# Side-chain substitutions in a nanobody directed at a ThiamineS protein

The starting design was a nanobody (VHH) modelled against a ThiamineS protein from Pseudomonadota, whose sequence here may represent a single domain. Every structure and effect reported below rests on computational prediction, not measurement.

Target sequence: MPRLTIAPNLRRHVDCPPLQLDGGTVGEVLRAAWQHSPRLQGYVLDEQGAVRQHVMVFVNGQRIHDRLGLSDAVAPADEVQIFQALTGG

Starting nanobody: QVQLQESGGGLVQAGGSLRLSCAVSGIIGDIEIDYWYRQAPGKQRELVAIIADGGIIIYADSAKGRFTISRDNTKNTVYLQMDNLKPEDTAVYYCNAQDDDDDYWGQGTQVTVSS

Predicted complex (target, then binder):
Amino acid sequence: MPRLTIAPNLRRHVDCPPLQLDGGTVGEVLRAAWQHSPRLQGYVLDEQGAVRQHVMVFVNGQRIHDRLGLSDAVAPADEVQIFQALTGG
Amino acid sequence: QVQLQESGGGLVQAGGSLRLSCAVSGIIGDIEIDYWYRQAPGKQRELVAIIADGGIIIYADSAKGRFTISRDNTKNTVYLQMDNLKPEDTAVYYCNAQDDDDDYWGQGTQVTVSS
């Protein structure tokens, strides 16, 4: 099962420990994460369902390509990481 | 008071190497994640590399294969080894650290790569 981790500045707002979740795409893994930590969705996705500009999503250290459709593939041994980038302070 | 201090910047010819250090001083909790950012004149600050607990290391595309981030927890210091430097790497380099409570920033160190 893919593993999900989120950065400390997101964990200050949402109780989301490292999780093992079902899913074959980024979108599927994130949907499973919302069921565990419902408040996380608003911090990661905008109102149109796309990854927010200051949020970065990686699969095995590679930034995802599809921020809107979240279609990047995720294998059972993969790690999905969510970080919040700070620009301009 | 917590402070981060970058060092190791300077002037170097293209193809050369520098090692940047980010030392943490003051009373701090456990730092979980460290970033290196850079900002070139007239550009937005951009991510260079991430190192986090659990052995997670992530590089921006511009850094992959040339830069190596590492951490020495006994010295509370994060390093950025920069090899095969190019003029487009010229920027002020900043470290940023995060714990459960706060984000911390350094003042930056200038890296200048001449062609």

Residues are numbered sequentially along each chain, without an antibody numbering scheme. The nanobody's CDR2 lay across the target's strands, with Ile50, Ile56 and Ile58 together covering target Met56, Phe58, Gln81 and Phe83. In CDR1, Ile33 rested on target Pro8 and Phe83, and Glu32 formed a salt bridge with target Arg11. The acidic CDR3 held target Arg12, while framework residues Tyr37 and Trp105 met target Leu86. Each design was compared with the best one so far, called the parent.

## CDR1 and CDR2 on the target's strands

The first design combined A52G, I58Y and N96E. Nanobody Ala52 had no steady contact, Ile58 lay against target Phe58 and Phe83, and Asn96 grazed target Leu86. Under these substitutions, predicted affinity went up, and the design became the parent. Tyr58 packed against target Met56, Phe58 and Arg63 and hydrogen-bonded to that arginine, while nanobody Gln98 gained a bond to the backbone of target Asn9. Neither Gly52 nor Glu96 made steady contact. A ring with a hydroxyl plausibly suited this partly polar patch, although its contribution was not isolated.

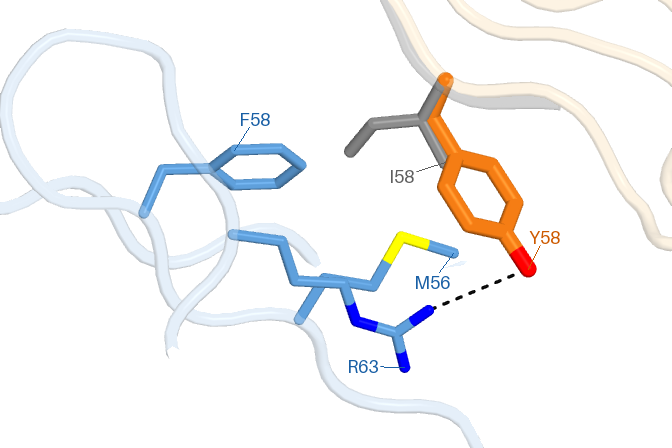
I58Y beside target Met56, Phe58 and Arg63, with the old side chain in gray, the new one in orange and target residues in blue. Throughout, dashed lines are the polar contacts of just the one model drawn; only those that persist from model to model count as bonds in the text.

G54N, I56T and D103E came next. Nanobody Gly54 brushed target Gln81, Ile56 covered target Phe58, Gly61, Gln81 and Phe83, and Asp103 paired with target Arg12. Predicted binding worsened, and the parent was kept. The variant could not be placed with confidence, so lost packing at position 56 and a disturbed salt bridge were only possible explanations.

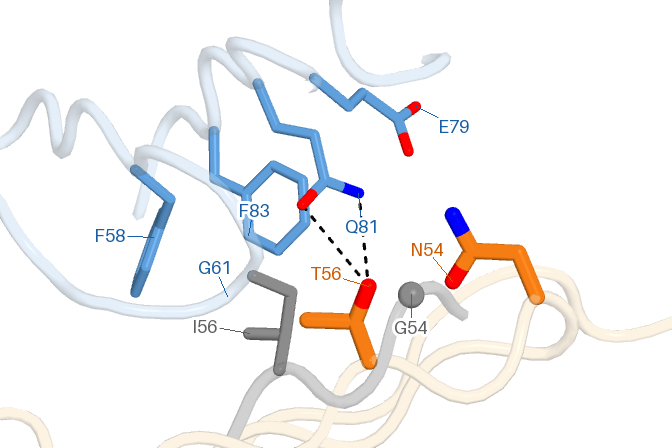
I56T and G54N near target Phe58, Gly61, Glu79, Gln81 and Phe83.

I33V shortened the side chain resting on target Pro8 and Phe83. This variant showed a predicted gain in affinity and became the parent. Val33 kept the contact with Phe83 but no longer reached Pro8, a change that did not itself explain the gain.

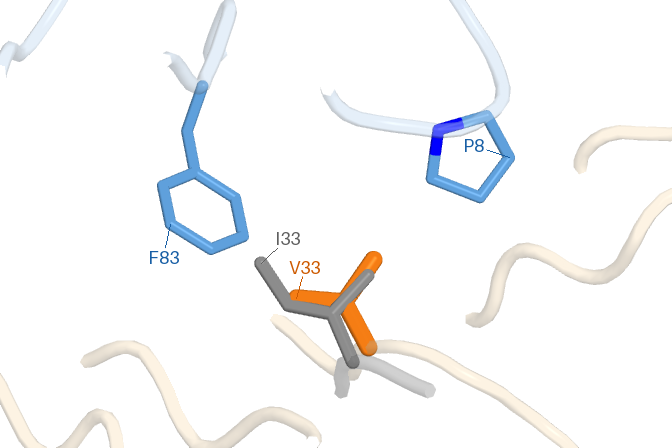
I33V beside target Pro8 and Phe83.

G54T added a side chain where the glycine only skimmed target Gln81. Under G54T, computed affinity held about steady, and the parent remained. Thr54 hydrogen-bonded to Gln81, but the backbone of nanobody Asp53 lost its bond to the same residue, suggesting an even trade.

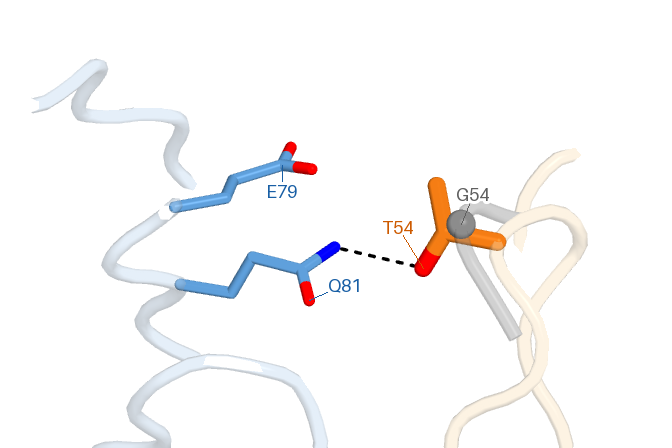
G54T near target Glu79 and Gln81.

I56R replaced the isoleucine spanning target Phe58, Gly61, Gln81 and Phe83. Modelled binding worsened, and the substitution was set aside. Arg56 formed a salt bridge with target Glu79 but also approached the like-charged target Arg3. The pose shifted, giving nanobody Tyr35 and Ile50 new aromatic contacts while Tyr37 lost its hold on target Leu86 and Asp53 its bond to Gln81. Repulsion and these losses may have outweighed the new pairing in this parent.

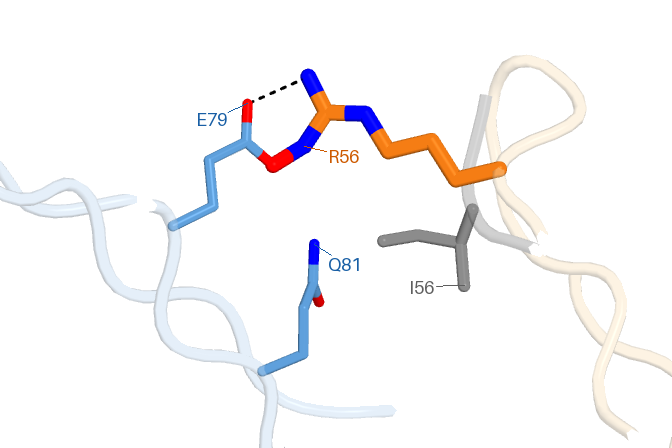
I56R near target Glu79 and Gln81.

## Around target Phe83 and Arg12

V33I, Y58V and D103E were introduced together. Nanobody Val33 touched target Phe83, Tyr58 engaged target Met56, Phe58 and Arg63, and Asp103 bridged to target Arg12. The variant showed a large predicted loss in affinity and was discarded. No reliable pose emerged. Valine could supply neither the ring nor the hydroxyl of tyrosine, but either accompanying substitution might also have contributed.

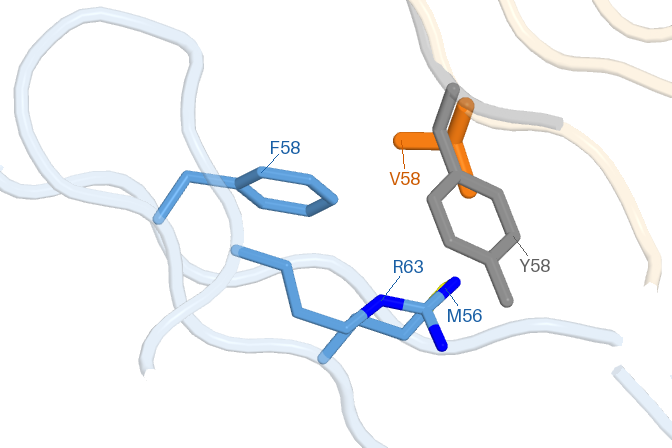
Y58V beside target Met56, Phe58 and Arg63.

Another design joined I50D, Q98E and D99F. Nanobody Ile50 contacted target Met56, Gln98 lay against target Pro8 and Asn9 and bonded to the latter's backbone, and the Asp99 backbone bonded to target Arg12. Under this combination, predicted affinity fell sharply, leaving the parent in place. The binding arrangement was uncertain. A charge at the hydrophobic position 50 was one plausible cost, inseparable from the CDR3 changes.

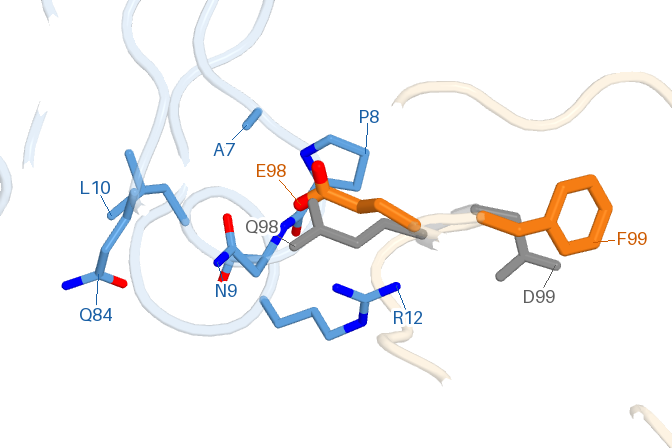
Q98E and D99F near target Pro8, Asn9, Arg12 and Gln84.

Y35N altered the CDR1 tyrosine resting on target Ala85. Binding was predicted to worsen, and the tyrosine stayed. Asn35 found no steady partner. Nanobody Ile50 gained contact with target Phe83, and Glu96 and Asp103 with target Leu86, but these apparently did not make up for the ring.

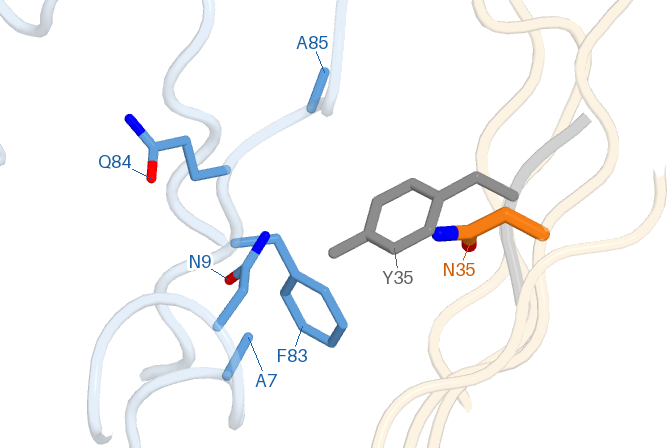
Y35N near target Asn9, Phe83, Gln84 and Ala85.

V33F, I56R and D100A were then combined. Nanobody Val33 contacted target Phe83, Ile56 covered its patch around target Phe58 and Gln81, and Asp100 paired with target Arg11. This variant gave a computed gain in affinity and became the parent. Phe33 reached both target Pro8 and Phe83, Arg56 paired with target Glu79, and the Ala100 backbone bonded to target Arg12.

The pose again shifted. Nanobody Tyr35 and Ile50 met Phe83 and Tyr58 reached target Gly61, while the packing of Tyr37 on Leu86, that of Ile50 on Met56, and the Asp53 bond to Gln81 were lost. Since I56R alone had been unfavorable, its effect probably depended on its companions, and no close approach to target Arg3 appeared this time.

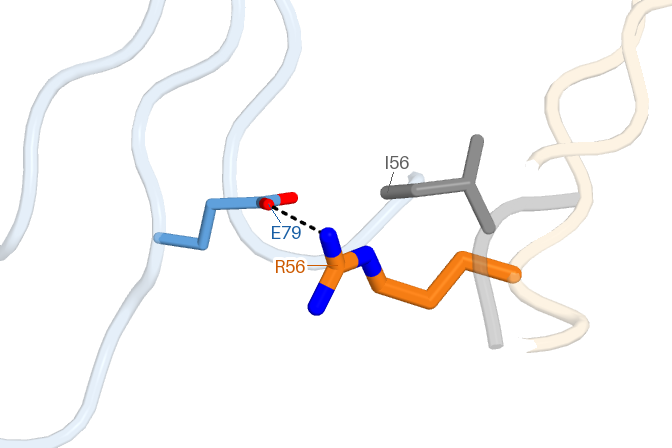
I56R beside target Glu79.

## The CDR2 flank and the acidic CDR3

Y59E changed a residue that only grazed target Phe58. Under Y59E, expected affinity dropped steeply, and the parent was retained. No confident placement was found. So slight a contact could not explain the loss, and the tyrosine may instead have supported the nanobody's own structure.

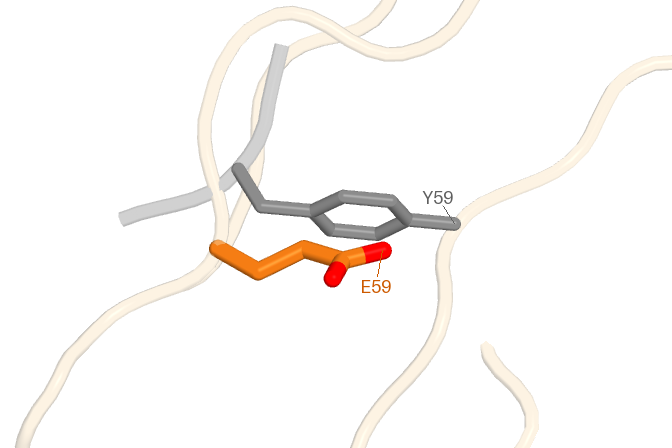
Y59E, with no target residue close enough to be drawn.

R56F, E96N and Q98V followed. Nanobody Arg56 paired with target Glu79, Glu96 brushed target Leu86, and Gln98 lay against target Pro8 and Asn9. Predicted binding worsened greatly, and none was kept. The pose was unresolved. Phenylalanine could not preserve the salt bridge, although the three effects could not be separated.

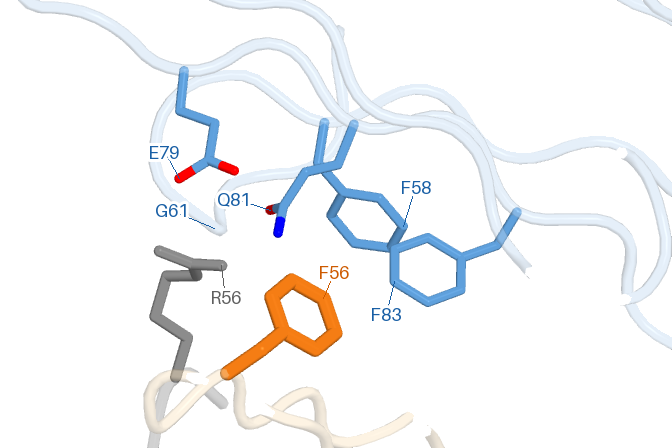
R56F near target Phe58, Gly61, Glu79, Gln81 and Phe83.

D99E lengthened a residue whose backbone bonded to target Arg12. The variant showed a large computed loss in affinity and was dropped. It had no dependable pose. Because the charge was unchanged and the contact ran through the backbone, the shorter aspartate may have mattered for the shape of CDR3.

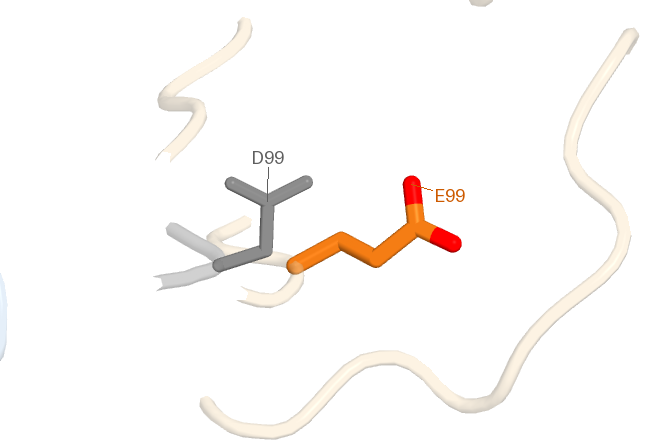
D99E, with no target residue near enough to appear.

D103Y replaced the aspartate paired with target Arg12. Under D103Y, predicted affinity went down sharply, and the parent stood. The complex could not be modelled confidently. Loss of the salt bridge was a likely cause, but both designs containing D103E had also fared poorly, so side-chain length may have mattered as well as charge.

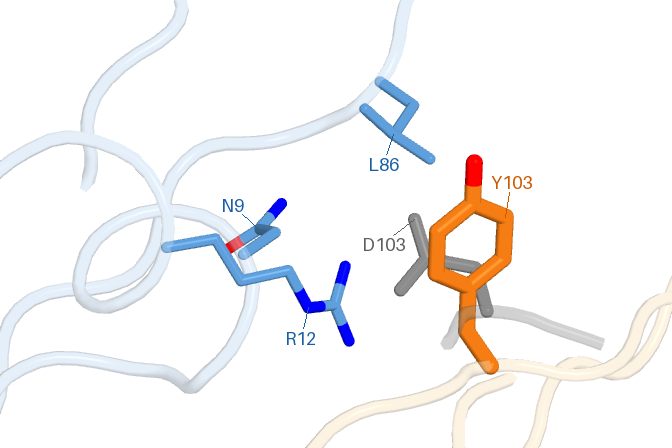
D103Y near target Asn9, Arg12 and Leu86.

## Target Pro8 and the Asn60 loop

F33R exchanged the ring lying on target Pro8 and Phe83 for a charged side chain. Modelled binding worsened markedly, and Phe33 was retained. No trustworthy pose was obtained. Arginine probably suited this nonpolar site poorly, especially with target Arg11 nearby.

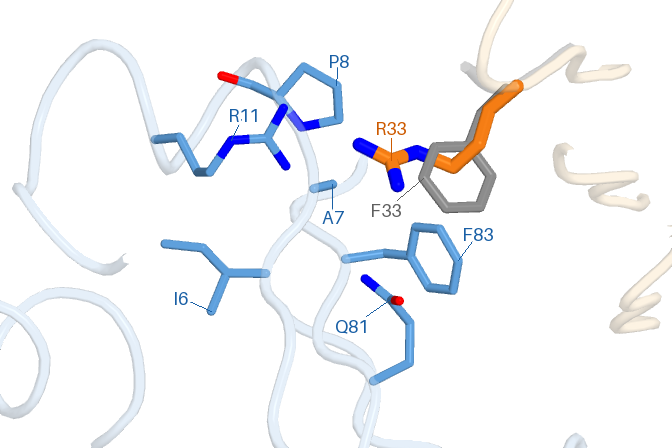
F33R near target Pro8, Arg11, Gln81 and Phe83.

I57R changed a residue in marginal contact with target Gly61. This variant brought a predicted gain in affinity and became the parent. Arg57 itself still only grazed Gly61, but its neighbor Arg56 now packed against target Asn60 and hydrogen-bonded to its backbone. The benefit therefore seemed indirect, perhaps a better seating of CDR2.

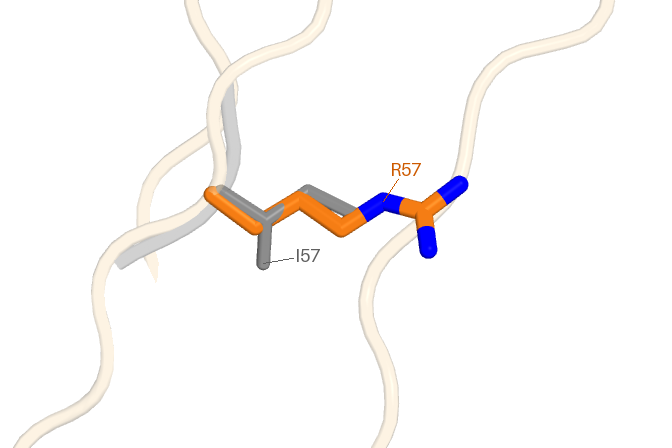
I57R, with no target residue within drawing distance.

R56Y replaced the arginine engaging target Asn60 and Glu79. Under R56Y, computed affinity fell steeply, and the parent was kept. The variant lacked a convincing pose. As with phenylalanine, a neutral ring could not form the salt bridge on which this arrangement probably relied.

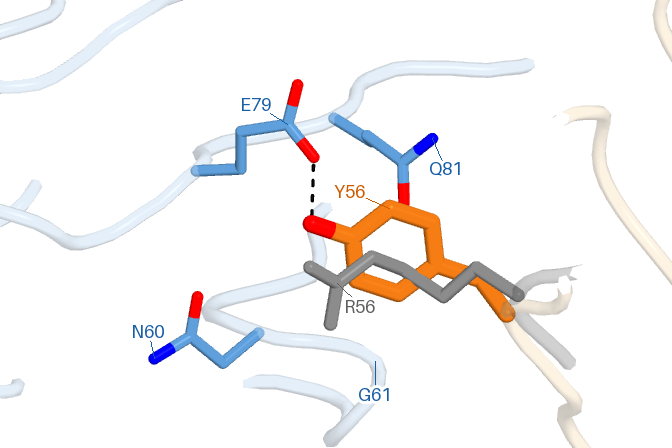
R56Y near target Asn60, Gly61, Glu79 and Gln81.

## What the target wants from a binder

The best design overall was the one that introduced I57R. It differed from the start by I33F, A52G, I56R, I57R, I58Y, N96E and D100A, had a confidently modelled interface, and was predicted to bind far better.

Final nanobody: QVQLQESGGGLVQAGGSLRLSCAVSGIIGDIEFDYWYRQAPGKQRELVAIIGDGGRRYYADSAKGRFTISRDNTKNTVYLQMDNLKPEDTAVYYCEAQDADDDYWGQGTQVTVSS

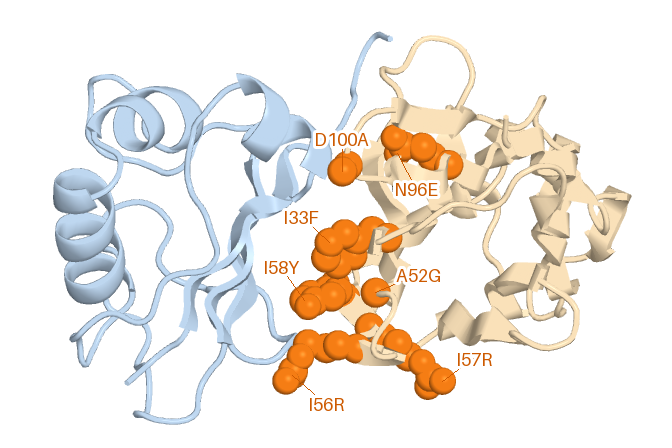
The final complex, with the target in pale blue, the nanobody in pale orange and side chains that differ from the start as orange spheres.

The predictions favored hydrophobic and aromatic cover for target Phe83, supplied by nanobody Phe33, Tyr35, Ile50 and Tyr58. In the final pose, Tyr58 also covered target Phe58 and hydrogen-bonded to target Glu79. Framework residues Tyr37 and Trp105 held target Leu86, and Leu47 covered target Met56.

Around this center, the predictions favored complementary charges: nanobody Glu32 against target Arg11, and Asp103 against target Arg12, which also received backbone bonds from nanobody positions 99 to 102. Arginine at position 56 suited target Glu79, but was favored only once Phe33 and Ala100 accompanied it. Arginine at position 57 appeared to reinforce that arrangement.

The substitutions to avoid, by these predictions, were a positive charge at nanobody position 33, loss of the tyrosine at 35 or 59, an aromatic ring in place of Arg56, and replacement of Asp99 or Asp103, where even lengthening Asp99 to glutamate was strongly disfavored.